# Mutating an antibody Fv against a toxin-activating lysine-acyltransferase

An arginine on a helix of the target, a toxin-activating lysine-acyltransferase from Chitinibacteraceae, meets both chains of the starting antibody Fv. The site continues along that helix and onto nearby strands and loops. All structures and binding outcomes here are computed, not measured.

Target: MLQIKFEPDSFEEGISRQVGFAAKIMSENKKYMQFQFAAIPQWIRMPVLHEQCKFFFDGGGDPVGFVTWAMVSEKTLATILRDKDYILHASEWNDGEIIWIMDLCVNRNHFKPVFQYLKTFDFGGRDIYSAKRKIDGSFIRMKKWR

Starting Fv: VH: EVKLEESGGGLVQPGGSMKLSCAASGFGIKGLSIDWVRQSPEKGLEWVAEIQSKSENYAIHYAESVKGRFTVSRDDSKSSVYLQMNSLRAEDTGIYYCSGLLLGYWGQGTLVTVSA VL: QVVLTQSPGIMSASPGEKVTITCSASSSVKEVYWFQQKPGTSPKLWIYSTSKLVSGVPARFRGSGSGTSYSLTISRMEAEDAATYYCQQDTSTSKTFGGGTKLEIK

Backbone model:
Amino acid sequence: MLQIKFEPDSFEEGISRQVGFAAKIMSENKKYMQFQFAAIPQWIRMPVLHEQCKFFFDGGGDPVGFVTWAMVSEKTLATILRDKDYILHASEWNDGEIIWIMDLCVNRNHFKPVFQYLKTFDFGGRDIYSAKRKIDGSFIRMKKWR
Amino acid sequence: EVKLEESGGGLVQPGGSMKLSCAASGFGIKGLSIDWVRQSPEKGLEWVAEIQSKSENYAIHYAESVKGRFTVSRDDSKSSVYLQMNSLRAEDTGIYYCSGLLLGYWGQGTLVTVSA
Amino acid sequence: QVVLTQSPGIMSASPGEKVTITCSASSSVKEVYWFQQKPGTSPKLWIYSTSKLVSGVPARFRGSGSGTSYSLTISRMEAEDAATYYCQQDTSTSKTFGGGTKLEIK
């Protein structure tokens, strides 16, 4: 059975569909399902608008994972490192060339294939970092991917 | 692990020259500003020089006490920064750190002694 | 060039005592940064933008000030707080550190 749409896709409908995929994946993850709804406009919609995201699907077409990143300046990176609770301003999601992995949320049985894909993904020769965090979410250190 | 490591320090006579190196591992310096800071018992911490990233057009700034004598440079492909020190004076003696001051990363320091 | 003068140069405090370290600028500055350094180690950024604590810095630390007068305060001294503290300011083309304050535990 094919999906039924109300009308042809628009740019805004494409954005909303991607946000919907992220929300579904987050709702199936024990850590992410506890996030406040405000996380959607702050952490998901922004990278989706900038096309700084990837979505992963299983063979049946179901969304099973996503990754989002910011493209930050040194000043923005310094703020992230100094303040573990910092929320990026809209203008800071793409104010530089340093890749900061924001979220990687994957269903339990798909993590290995998603991570293998990401190890080979070309970010245009940019430096790629993420936070190394404790189980309680507290920041330990910056981690370089490659 | 993110690390900065200085090298090239040692003993040098007044008027001599020396080149310090700073190597970054666990991260690239391409998007970062790197500073040289020295420390002595008499003066404590003293900023020496800064070299900014490519996005800032590699802008370079020096403390007045070293301007004209020291030259900072960088090689992003080797994740390294260098400090060429000429016409050295006794007051240049100290431990030299390279630092990402904005990010808060410091090396362990390399000792430079300028003595007859 | 802005000169930063820290006071006192050396001080001691007993556990639980309130500690205040001052940093005076020769001309008005936008903000100061504070670094903590323990013997045999490199300095660590401790307080940025005058009053903001780096994540992981104990809440007993406080930074305050404006213009030419800045301070670092510890509400209740702990033995682990014994260190040398440096204030720092920057402009677009230069940076200056204070002379440091060595804080000892009694």

Numbering is sequential along each chain. Binder residues are marked VH or VL, and unmarked residues belong to the target. Each round mutates the reference, the best design so far, and is compared with it.

## 1. VL position 54

The mutation is V to S at VL position 54, in CDR-L2, where valine grazes R82. With it in place, the Fv is predicted to bind far worse, and the reference stands. No reliable pose emerges. So light a contact hardly explains this, though valine may support the neighbouring VL S55, which hydrogen bonds to the target backbone.

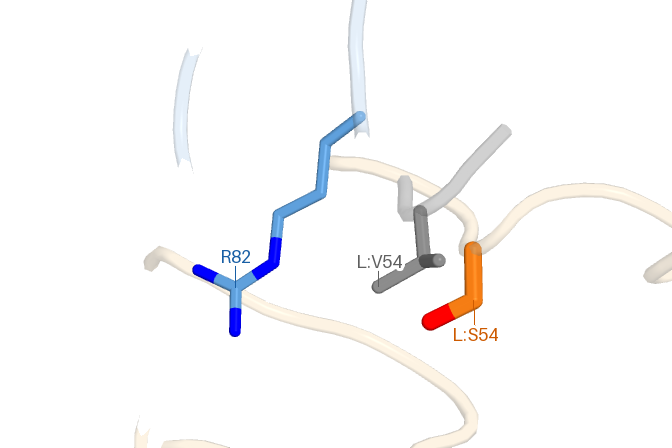
VL V54S beside R82, with the old side chain gray, the new one orange and target residues blue. Dashes in these pictures mark polar contacts in a single prediction; the text goes by what most predictions agree on, which may be fewer bonds.

## 2. VH position 102

This round changes L to H at VH position 102, in CDR-H3. Leucine lies against E74, K75 and A78, and its backbone hydrogen bonds to R82. The mutation makes for a much worse predicted binder and is dropped. The pose is uncertain, but a rigid, polar ring probably fits this helical face less well than leucine.

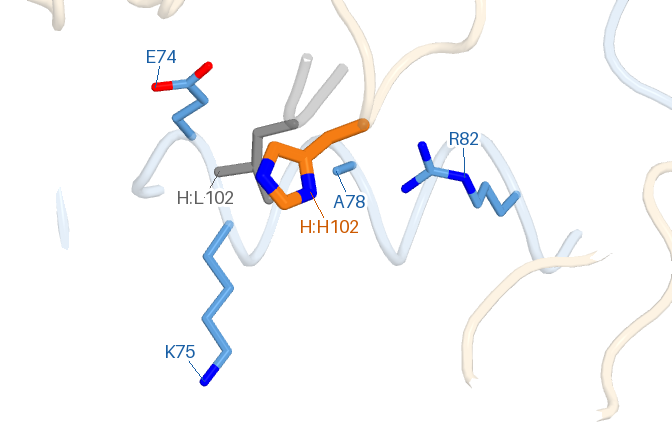
VH L102H with E74, K75, A78 and R82.

## 3. VH position 27 and VL position 55

F to V at VH position 27 accompanies S to E at VL position 55. Phenylalanine rests on Y129, while serine hydrogen bonds to the backbone of R82 and K84. The pair is predicted to destabilize the complex and is discarded. No dependable pose results. Valine offers less surface and glutamate lacks serine's hydroxyl, so either could be responsible.

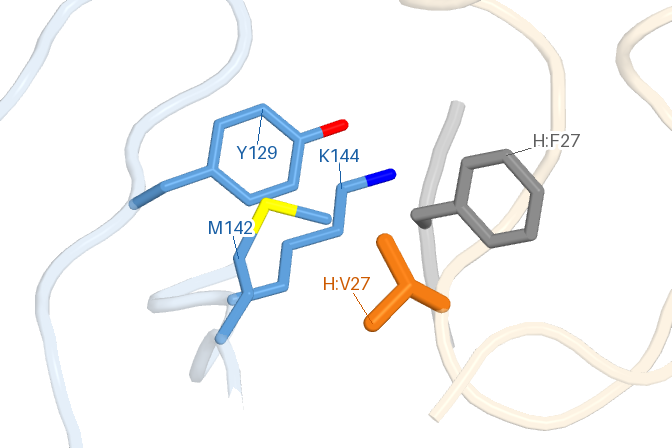
VH F27V with Y129, M142 and K144.

## 4. VH position 26

The mutation is G to Y at VH position 26, in CDR-H1, where glycine brushes K144. Predicted binding goes down, and glycine stays. The variant cannot be placed with confidence, so contacts offer no explanation. The loop may need glycine's backbone freedom.

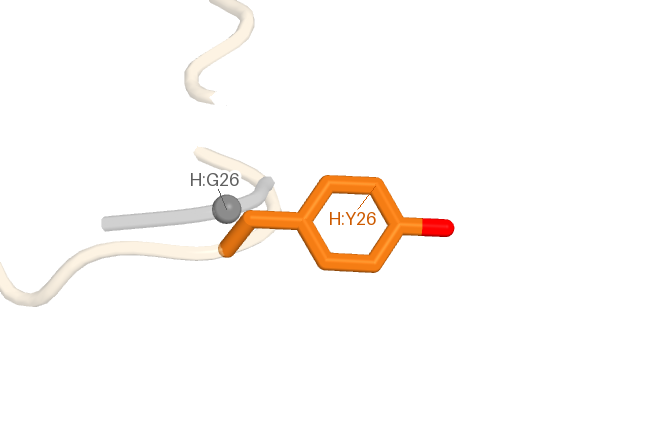
VH G26Y, with no target residue close enough to draw.

## 5. VH position 31

Next is G to S at VH position 31, where glycine makes only glancing contact with E74 and I98. The modelled interaction benefits, and this variant becomes the reference. Serine sits against I98 and hydrogen bonds to D127, which VH K30 now also touches. A small hydroxyl side chain seems to fill spare room while giving the carboxylate a partner.

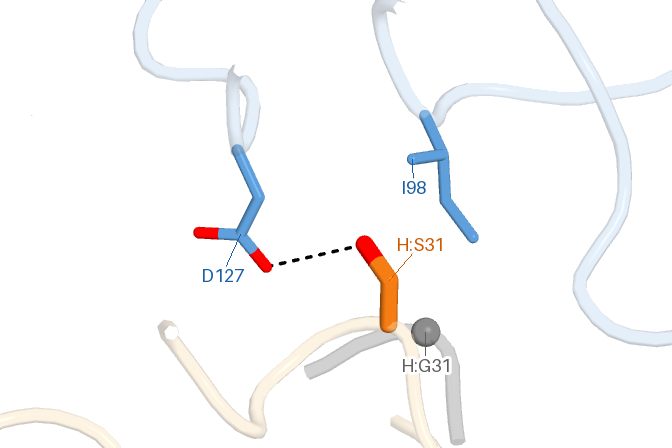
VH G31S with I98 and D127.

## 6. VH position 105

This round changes Y to R at VH position 105, where tyrosine leans on M142. The resulting Fv is expected to bind worse and is set aside. Arginine finds no stable partner. VH K30 also loses D127, VH L103 loses L77, and VL S55 loses a hydrogen bond to R82. A flexible cation is probably a poor substitute for a ring beside methionine.

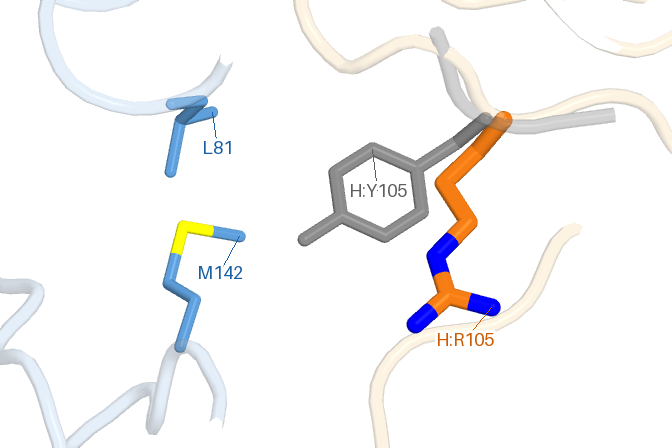
VH Y105R with L81 and M142.

## 7. VH positions 28 and 29

G to L at VH position 28 comes with I to M at VH position 29. The glycine backbone hydrogen bonds to Y129, and isoleucine just reaches D127. Together they make for a far worse predicted binder, and neither is kept. No trustworthy pose is found. Leucine may crowd polar neighbours, or methionine may reshape the loop.

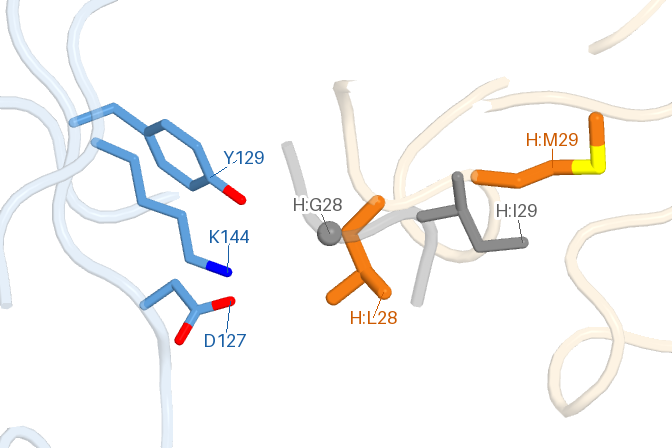
VH G28L and I29M with D127, Y129 and K144.

## 8. VH positions 32 and 56

L to I at VH position 32 comes with E to K at VH position 56. Leucine touches E74, while the CDR-H2 glutamate has no lasting target contact. The pair is predicted to stabilize the complex, and both enter the reference. Isoleucine keeps the E74 contact, and lysine finds no steady partner. VH L103 gains E74 and VH Y105 gains L81, suggesting that CDR-H3 seats better, though neither mutation can be credited alone.

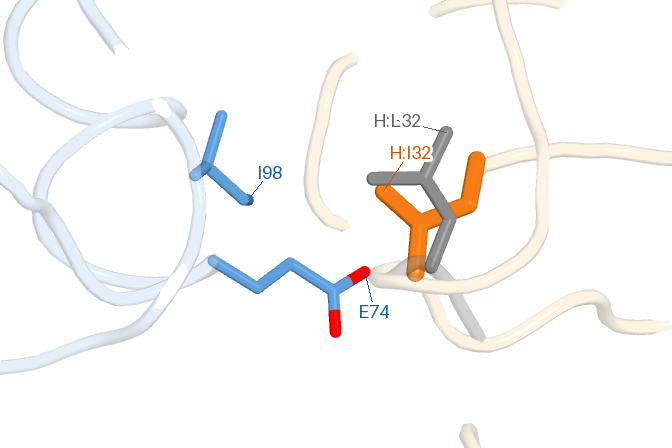
VH L32I with E74 and I98.

## 9. VH position 28

The mutation is G to S at VH position 28, whose backbone hydrogen bonds to Y129. Predicted binding stays roughly level, so glycine is retained. Serine preserves that bond and adds one to D127, which also forms a salt bridge with VH K30. The cost of stripping water from these polar groups may cancel the gain.

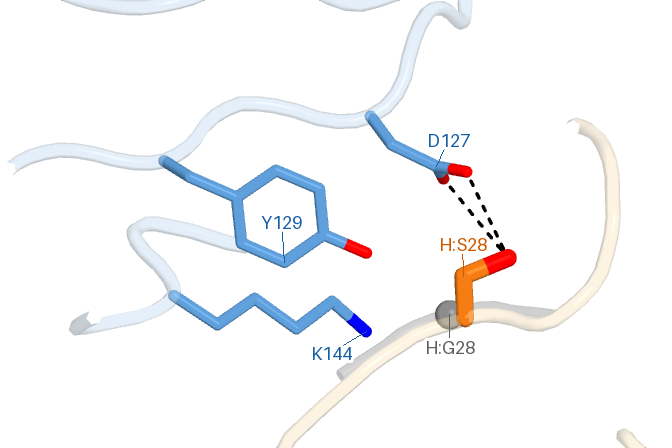
VH G28S with D127, Y129 and K144.

## 10. VH position 27

This round changes F to I at VH position 27, where the ring rests on Y129. The computed interaction improves, and isoleucine is carried forward. It touches both Y129 and M142, and the VH S31 hydrogen bond to D127 is seen again. Its branched shape may fit between the two strand residues better than a flat ring.

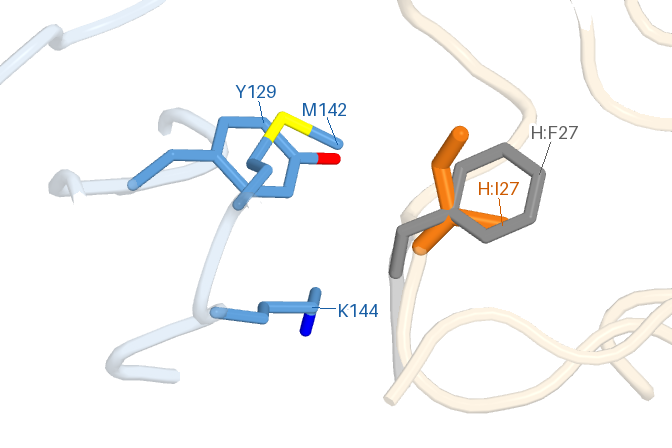
VH F27I with Y129, M142 and K144.

## 11. VH position 33

Next is S to T at VH position 33, where serine hydrogen bonds to E74 through both backbone and side chain. The Fv is expected to bind about the same, and serine stays. Threonine keeps these bonds, although VH L103 loses E74. The shared hydroxyl appears to matter more than the added methyl.

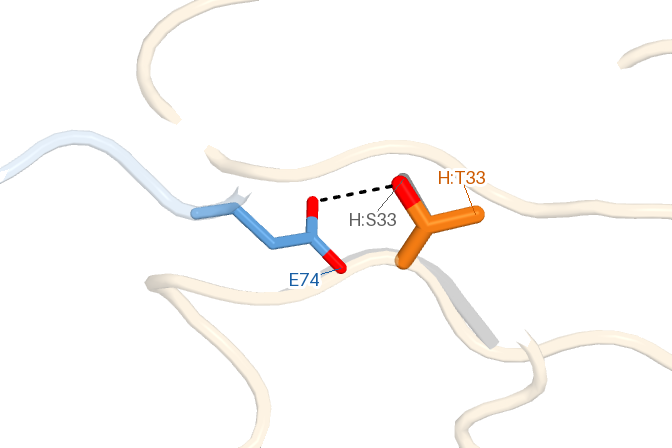
VH S33T with E74.

## 12. VH positions 27 and 28

I to V at VH position 27 accompanies G to T at VH position 28. Isoleucine spans Y129 and M142, and the glycine backbone bonds to Y129. The combination makes for a worse predicted binder and is dropped. Threonine adds hydrogen bonds to D127, Y129 and K144, but valine misses M142. VH K30 loses G125 and D127, and VH S31 loses its D127 bond. The new bonds seem to come at the expense of existing ones, though the two mutations' effects cannot be separated.

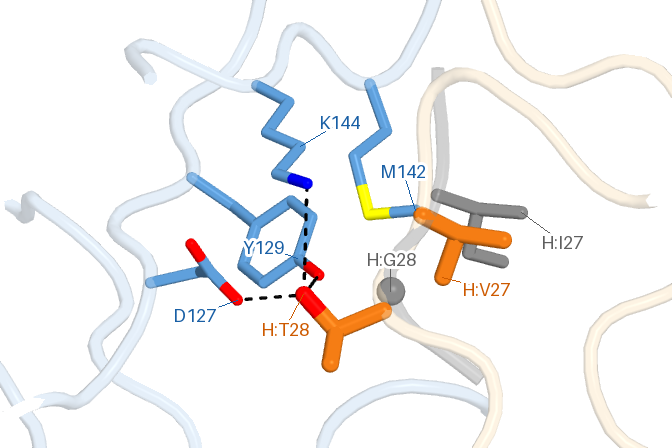
VH G28T and I27V with D127, Y129, M142 and K144.

## 13. VH positions 27 and 31

I to F at VH position 27 accompanies S to I at VH position 31. The old isoleucine touches Y129 and M142, while serine touches I98 and bonds to D127. The pair is predicted to destabilize the complex severely, and the reference stands. The pose shifts, with VH I31 against I98, Y129 and M142, and VH F27 on M142 alone. VH V2 and VH G26 form backbone bonds with I140 and M142, but VH G28 and VH K30 lose their anchors. Earlier references tolerate VH F27, so bulk at VH position 31 is the likelier main cause.

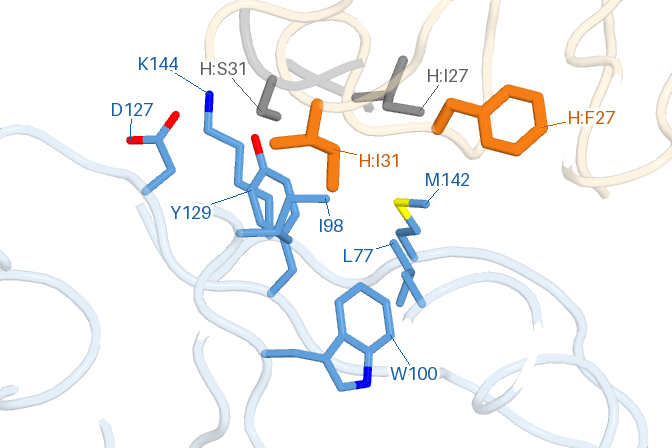
VH S31I and I27F with L77, I98, W100, D127, Y129, M142 and K144.

## 14. VH position 104

The mutation is G to F at VH position 104, where glycine has no persistent target contact. Predicted binding goes up, and this variant becomes the reference. The ring settles against L81 and R82, while VH L101 takes over E74, L77 and A78 from VH L103. Phenylalanine probably covers exposed nonpolar surface as CDR-H3 rearranges.

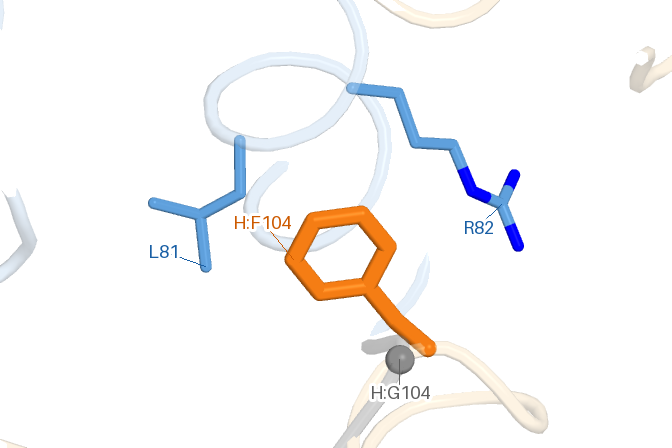
VH G104F with L81 and R82.

## What the predictions favor

The best design, from round 14, carries VH F27I, G31S, L32I, E56K and G104F, with VL unchanged. Its interface is confidently modelled, and it is predicted to bind far better than the starting Fv.

Final Fv: VH: EVKLEESGGGLVQPGGSMKLSCAASGIGIKSISIDWVRQSPEKGLEWVAEIQSKSKNYAIHYAESVKGRFTVSRDDSKSSVYLQMNSLRAEDTGIYYCSGLLLFYWGQGTLVTVSA VL: QVVLTQSPGIMSASPGEKVTITCSASSSVKEVYWFQQKPGTSPKLWIYSTSKLVSGVPARFRGSGSGTSYSLTISRMEAEDAATYYCQQDTSTSKTFGGGTKLEIK

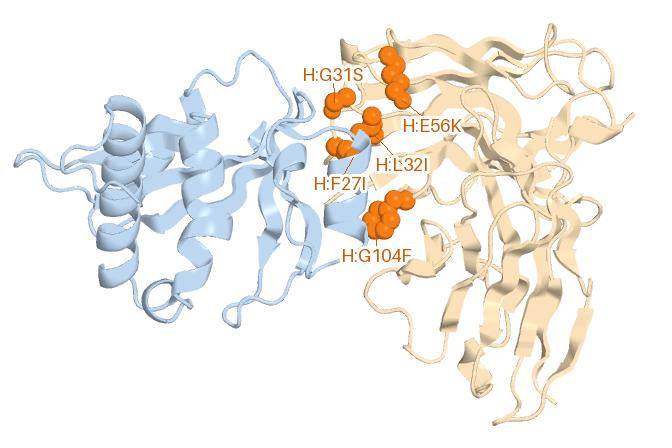
The final complex, with the target pale blue, the binder pale orange and side chains that differ from the start as orange spheres.

Along the helix from E74 to R82, the predictions favor hydrophobic CDR-H3 side chains: leucines at VH 101 and 102, and aromatic rings at VH 104 and 105. E74 also takes a small hydroxyl residue at VH 33. VL L45 and VL Y48 flank R82, and VL S55 bonds to the backbone of R82 and K84.

On the strands and adjoining loop, they favor isoleucine at VH 27 for Y129 and M142, glycine or serine at VH 28, and serine at VH 31 between I98 and D127, with VH K30 reaching G125 and D127.

They disfavor serine at VL 54, tyrosine at VH 26, histidine at VH 102 and arginine at VH 105. Larger side chains at VH 28 and 31 also look risky, though these appear only in paired mutations. Extra hydrogen bonds alone do not ensure better predicted binding, especially when existing anchors are lost.